# Editing a minibinder against MgrA

The target was the HTH-type transcriptional regulator MgrA from Cytophagales.

Target sequence: MSTLKILVNIRKIVRSLNLESKSIQKDFGLSMTQLLSLNHLLQCEHYQSTHRHLMELLSLNSSTVTGIINRLEKKSLVARLPKSGDKRITYVVLTAKGMKLLEDAPNVLHDRLAKKLGSLSEKEQREVNSSLEIIVSAMEIKEIEASPLLIAGEPLED

Starting binder: SEREEIIRILKEIIPDLEDFIKFLKAEADDDDDDDDDNEELKEQIRVLEELRSSFISLLRRYENQ

This is the structural model for those sequences.
């Protein structure tokens, strides 16, 4: 596959994410991550999950997930449950308003992608991931090469 | 030539990233006075700005060939 074909595909991915994010904001006043969080809760038993599970699902740190929950709660789309049992655990539940919003939501790009990737064999999934790792690694290498340390004559990190 | 086509697509990717970054920054500004902070948007913006910088460096390399 030529370099040009790879770059065209990267542009398609960037444009798709941009357009989907804009559509979600226009139609629902939400970020893509916020909508993904709501969809996760809809699929959970009793429409509830934990702060920790959202951190794992989204690959985000604690303060970022707290911010997401705060913004969704401000919009009355989720609620924090009163603490009981283990008070270190924060439970979050989807509200009736949140469930109604999701009924009107378009098919989110991430859900479509997850469904299609889930239909692939494990071998096929590994091949897709390996290709993405190559692209990600190439981007990180180029950022390191543009480091001011190289221009200033300082030793490379390692 | 393939080089010229690569330069053209890079010159298209960069503004597409800038438009996406501008959108996310505008979304962040709607809530920038709250205590709950929009760290998710700030992280997305940071990643996209790094990606934009990488494509600018790549464009310069192809233009200088």
């Amino acid at each position: 596959m030529s370099t040009l074909k790879i770059l065209v595909n990267i542009r398609k991915i960037v444009r798709s994410l941009n357009l989907e994010s804009k559509s979600i904001q226009k139609d629902f006043g939400l970020s893509m991550t916020q909508l993904l969080s709501l969809n996760h809760l809809l699929q959970c038993e009793h429409y509830q999950s934990t702060h920790r599970h959202l951190m794992e699902l989204l690959s985000l740190n604690s303060s970022t997930v707290t911010g997401i929950i705060n913004r969704l709660e401000k919009k009355s789309l989720v609620a924090r449950l009163p603490k009981s049992g283990d008070k270190r655990i924060t439970y979050v539940v989807l509200t009736a308003k949140g469930m109604k919003l999701l009924e009107d939501a378009p098919n989110v790009l991430h859900d479509r992608l997850a469904k299609k990737l889930g239909s692939l064999s494990e071998k096929e999934q590994r091949e897709v991931n390996s290709s993405l790792e190559i692209i990600v690694s190439a981007m990180e290498i180029k950022e390191i090469e543009a480091s001011p340390l190289l221009i200033a004559g300082e030793p490379l990190e390692d | 030539s393939e080089r010229e086509e690569i330069i053209r697509i890079l010159k298209e990717i960069i503004p597409d990233l800038e438009d996406f970054i501008k959108f996310l920054k505008a979304e962040a500004d709607d809530d920038d006075d709250d205590d709950d902070d929009n760290e998710e948007l700030k992280e997305q913006i940071r990643v996209l700005e790094e990606l934009r910088s990488s494509f600018i460096s790549l464009l310069r390399r192809y233009e200088n060939q």

Every structure and outcome here came from a model prediction, not an experiment.

## Round 1: E50D and L51R

According to the prediction, E50D and L51R made the binder far worse at holding the target. In the binder's second helix, Glu50 had grazed target Glu143, and Leu51 had rested against target Met139. The variant could not be placed reliably. A charge beside that nonpolar residue may have been costly, but neither edit was tested alone.

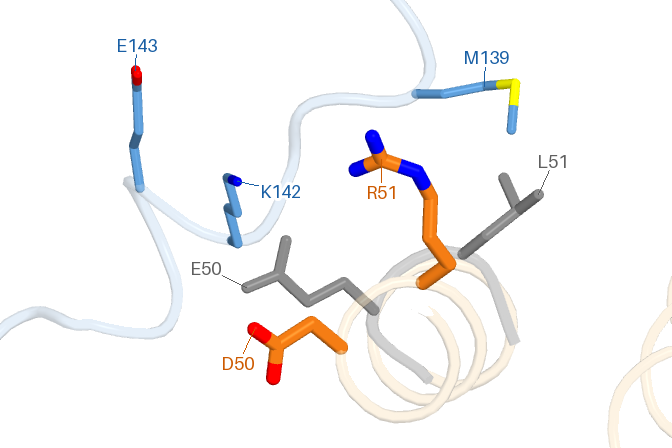
L51R and E50D near target Met139, Lys142 and Glu143, with old side chains gray, new ones orange and target residues blue. Only one of the repeated predictions is pictured each time, with dashes for its possible hydrogen bonds; only those that persist from model to model count as bonds in the text.

## Round 2: L10A and D36E

The L10A, D36E variant was predicted to bind more weakly than the parent sequence. Leu10, in the first helix, had touched target Leu7, while Asp36 had brushed target Gly67, Asn70, Arg71 and Lys74. Neither replacement kept a steady contact. Alanine was probably too short to reach Leu7.

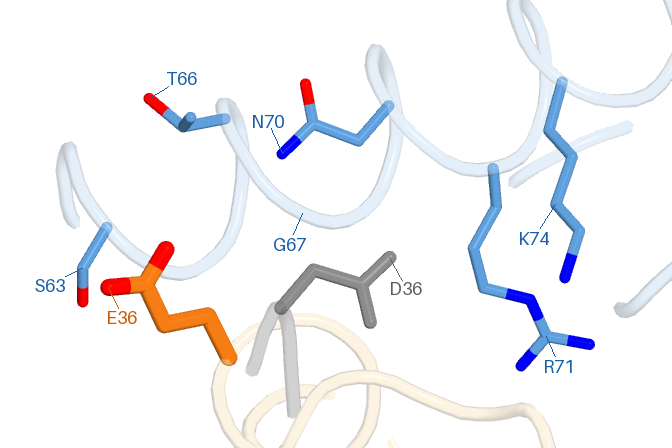
D36E near target Gly67, Asn70, Arg71 and Lys74.

## Round 3: E39S and L58N

With E39S and L58N, the binder was expected to bind about as before. In the second helix, Ser39 hydrogen-bonded to target Thr64, which glutamate had only skimmed. Position 58 traded a faint contact with target Leu7 for one with Met139. Binder Asn38 also gained a hydrogen bond to target Arg71, yet the new bonds brought no clear benefit.

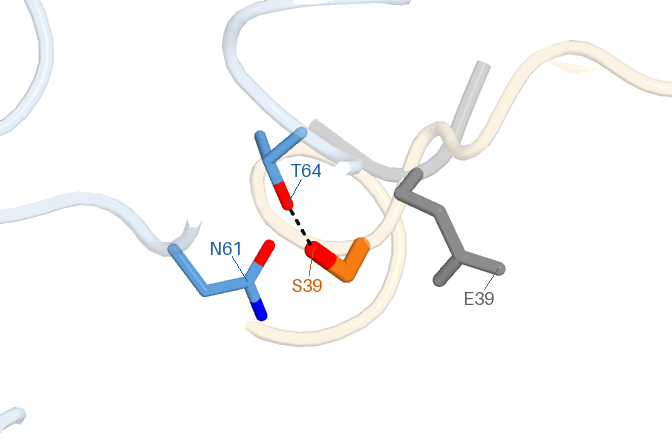
E39S beside target Asn61 and Thr64.

## Round 4: F20H and F55Y

F20H and F55Y rendered the modelled binder far less sticky. Phe20 had lain against target Leu17, Asn18 and Ser21, and Phe55 against target Ile10 and Met139. No dependable binding arrangement emerged afterward. Both edits added polar atoms, which may have been hard to bury.

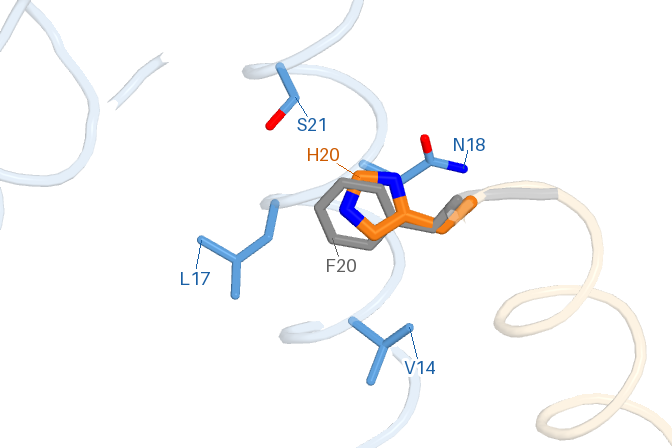
F20H among target Val14, Leu17, Asn18 and Ser21.

## Round 5: F23Y and F55H

For F23Y with F55H, predicted affinity dropped sharply. Phe23, in the first helix, had covered target Ser21, Lys22 and Gln25. Again the binder's placement became uncertain, suggesting that the target's Ile10 and Met139 were poorly served by a polar ring at binder position 55.

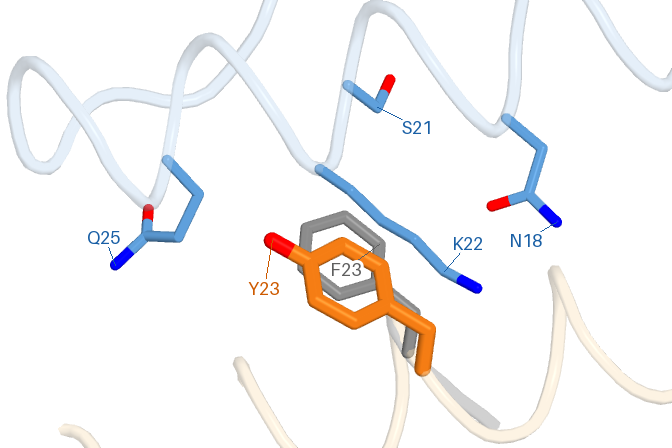
F23Y beside target Ser21, Lys22 and Gln25.

## Round 6: F23Y and L58M

Predicted affinity after F23Y and L58M was reduced. Tyr23 kept phenylalanine's contacts and added a hydrogen bond to the backbone of target Ser21. Met58 settled against target Leu7, which leucine had scarcely reached. These gains did not explain the decline. Since Tyr23 allowed a defined complex here, F55H was the likelier cause of the previous round's collapse.

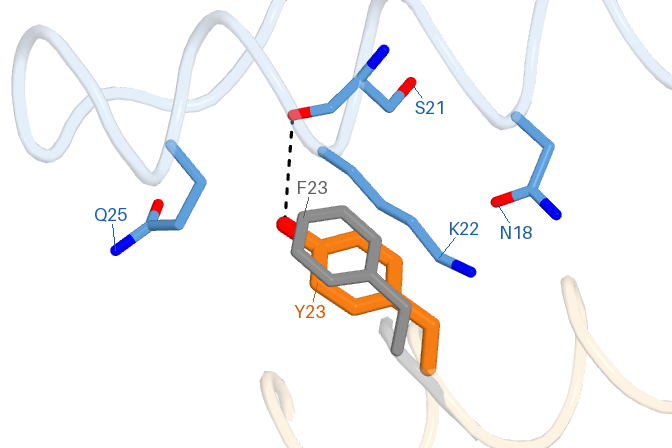
F23Y with target Asn18, Ser21, Lys22 and Gln25.

## Round 7: E12D and D31E

In the prediction, E12D and D31E left the binder's hold roughly the same. Position 12 in the first helix kept its salt bridge to target Arg11, and position 31 in the loop kept its own to target Arg71. Flexible arginines could apparently accommodate either length of acid.

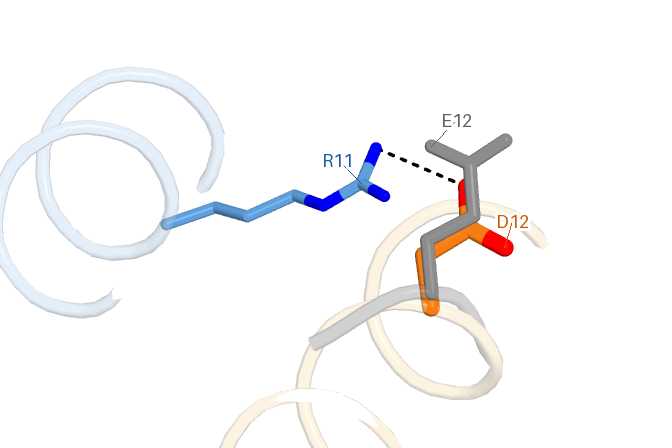
E12D beside target Arg11.

## Round 8: E39A and E50Q

The E39A, E50Q variant was the stronger predicted binder and became the parent sequence. Ala39 nestled against target Thr64, while Gln50 moved from target Glu143 to light contact with Glu140, Ile141 and Lys142. Binder Asp37 gained a hydrogen bond to target Asn70, and Asn38 one to Arg71. Removing negative charge near the target's glutamates may have helped, though the edits' shares were unresolved.

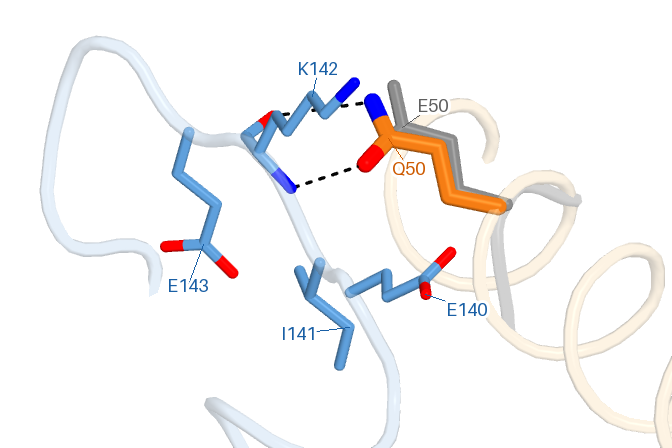
E50Q near target Glu140, Ile141, Lys142 and Glu143.

## Round 9: D16E and E43L

D16E and E43L improved computed binding, and both were carried forward. In the first helix, Asp16 had formed salt bridges with target Arg11 and Arg15. The longer Glu16 gave up Arg11 but kept Arg15, touched Val14 and hydrogen-bonded to Asn18, so its reach plausibly helped. Position 43 stayed marginal, shifting from target Ser147 to Leu60. Binder Asn38 lost its bond to target Arg71.

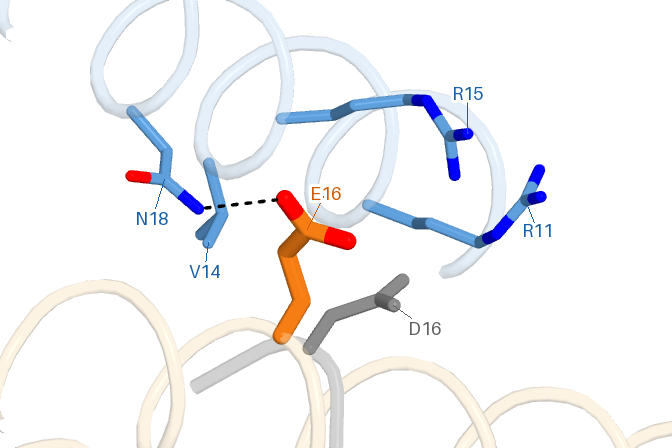
D16E among target Arg11, Val14, Arg15 and Asn18.

## Round 10: D37Y and S54W

D37Y and S54W made the modelled binder much less sticky. Both second-helix positions kept their packing, against target Arg71 and Met139 respectively. However, Tyr37 lost aspartate's hydrogen bond to target Asn70, and Trp54 lost serine's to the Met139 backbone. Binder Glu16 also swung from target Asn18 toward Arg11. Bulky rings seemed poor substitutes for short polar groups.

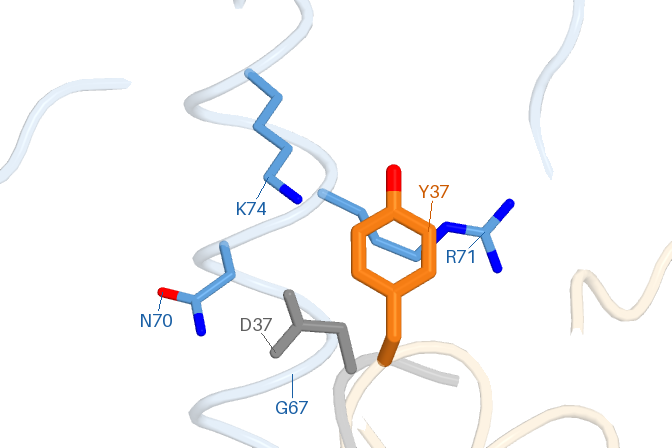
D37Y near target Gly67, Asn70, Arg71 and Lys74.

## Round 11: K42Y and L51M

With K42Y and L51M, predicted affinity rose, and the variant became the parent sequence. Neither lysine nor tyrosine at position 42 touched the target steadily. Leu51 had by now been leaning on target Ile141, and Met51 spanned both Ile141 and Met139. Binder Glu40 also gained a salt bridge to target Arg71. Flexible, nonpolar methionine offered the more direct explanation, although it was not isolated.

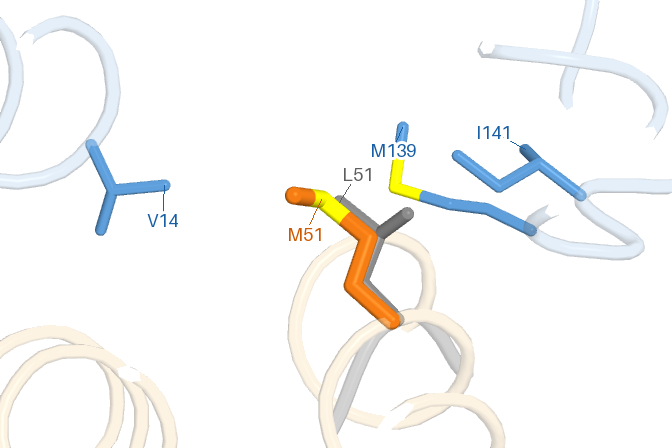
L51M near target Val14, Met139 and Ile141.

## Round 12: E40I and F55M

Computed affinity after E40I and F55M was lower. Glu40 had hydrogen-bonded to target Ser31 and Thr33 and paired with Arg71. Ile40 could do neither, offering only packing against Thr33 and Leu60, and binder Asp37 lost its bond to target Asn70. Met55 kept target Ile10 and Met139 and added Leu7, so the missing polar network was the likelier cause.

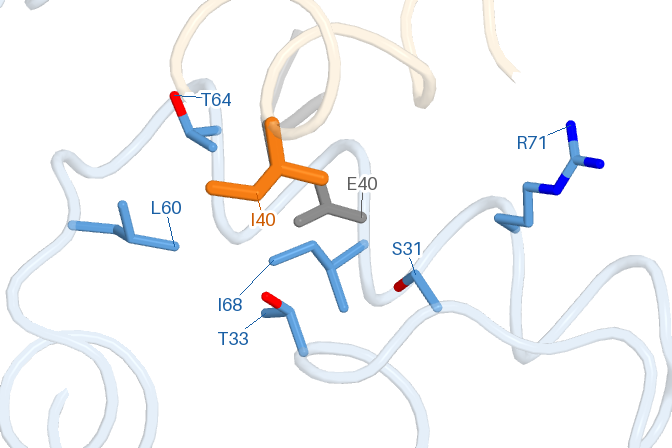
E40I among target Ser31, Thr33, Leu60, Ile68 and Arg71.

## Round 13: E5R and D37H

According to the prediction, E5R and D37H weakened the binder's hold. Position 5, early in the first helix, still touched target Leu4. His37 hydrogen-bonded to target Gln34 instead of Asn70, and binder Glu40 lost its salt bridge to target Arg71. As with tyrosine, a ring at position 37 appeared to disturb this polar patch.

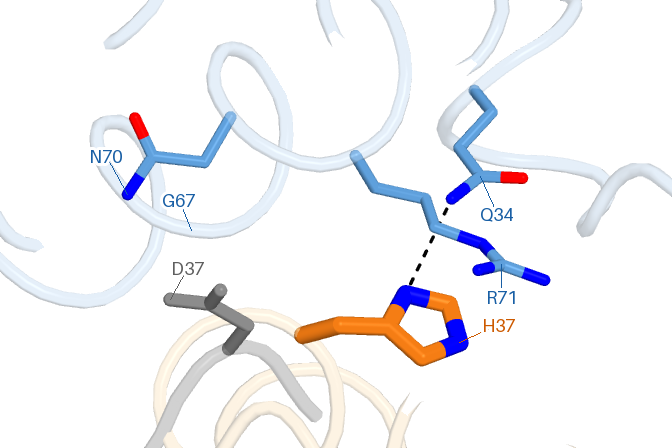
D37H near target Gln34, Gly67, Asn70 and Arg71.

## Round 14: D33F and L43Y

The D33F, L43Y variant was predicted to be about as strong as the parent sequence. In the loop, Phe33 replaced aspartate's salt bridges to target Arg71 and Lys74 with packing against those residues and Lys75. Tyr43 lay against target Leu60 and Ile144, where leucine had made only glancing contacts. Binder Asp37 picked up a salt bridge to target Lys74, while Glu40 lost its own to Arg71. Gains and losses may have cancelled.

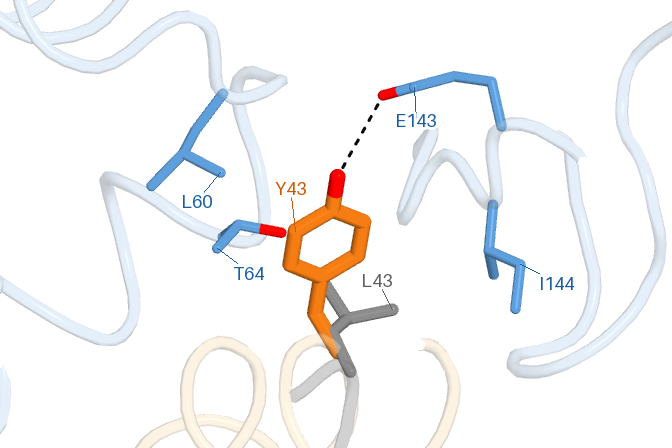
L43Y near target Leu60, Thr64, Glu143 and Ile144.

## Round 15: D32N and L41W

D32N and L41W made computed binding worse. Loop residue Asp32 had grazed target Lys74, whereas neutral Asn32 made no lasting contact. Trp41 pressed on target Ser31, which leucine had only brushed, and binder Asp37 lost its packing against target Arg71. Either lost charge or added bulk could have been responsible.

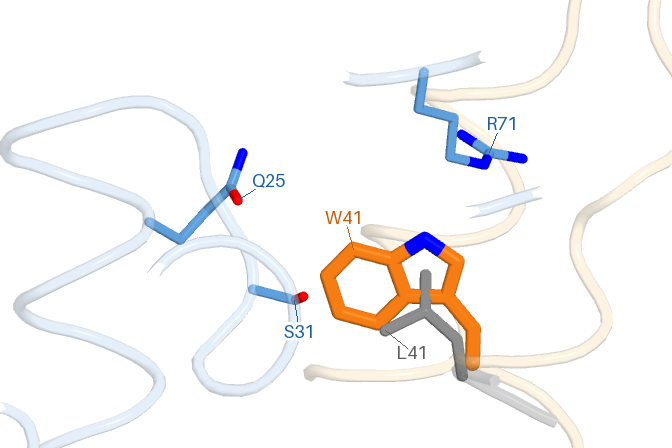
L41W near target Gln25, Ser31 and Arg71.

## Round 16: E5D and I13M

E5D and I13M left the modelled binder about as sticky as before. Asp5 kept its contact with target Leu4, and Met13 kept target Arg11 while exchanging Leu7 for Ile10. Binder Glu16 turned from target Val14 and Asn18 toward Arg11. This part of the first helix seemed to tolerate conservative swaps.

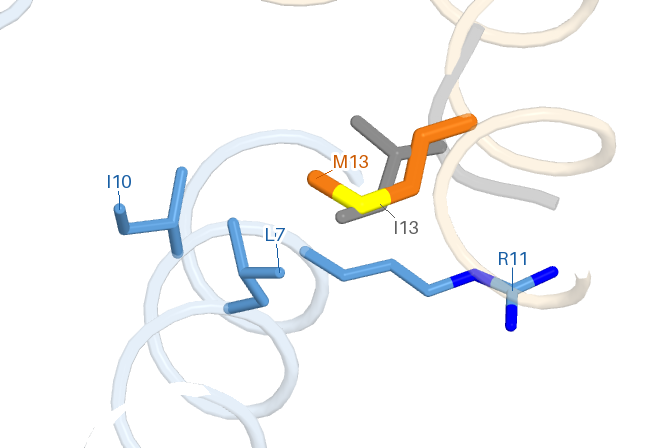
I13M beside target Leu7, Ile10 and Arg11.

## The best design and what MgrA wants

The best design came from round 11 and carried D16E, E39A, K42Y, E43L, E50Q and L51M. It was predicted to bind far better than the starting binder, with a confidently modelled interface.

Final binder: SEREEIIRILKEIIPELEDFIKFLKAEADDDDDDDDDNAELYLQIRVLEQMRSSFISLLRRYENQ

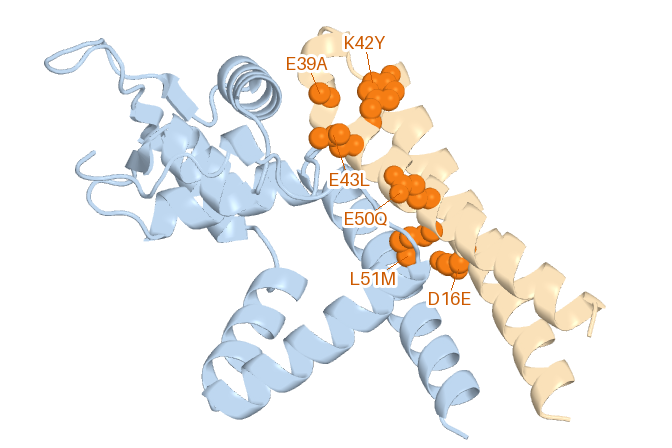
The whole final complex, with the target pale blue, the binder pale orange and side chains that differ from the start as orange spheres.

The predictions favored a nonpolar face on the binder's first helix, with Ile6, Ile9, Leu10, Ile13, Leu17, Phe20 and Phe23 running along the target from Leu4 to Gln25. Beside it, acids at binder positions 12, 16 and 19 met target Arg11, Arg15 and Lys22.

In the second helix, they favored Asp37 and Glu40 facing the target's Ser31, Thr33, Asn70 and Arg71. Farther along, neutral Gln50, small polar Ser54 and nonpolar Met51 and Phe55 suited target Ile10 and the stretch from Met139 to Lys142.

Since every edit came in a pair, the cautions remain inferences. The predictions disfavored polar rings at binder positions 20, 23 and 55, a charge at 51, a shortened side chain at 10, bulky rings at 37, 41 and 54, and loss of the acid at 40. Extra contacts alone did not ensure better predicted binding.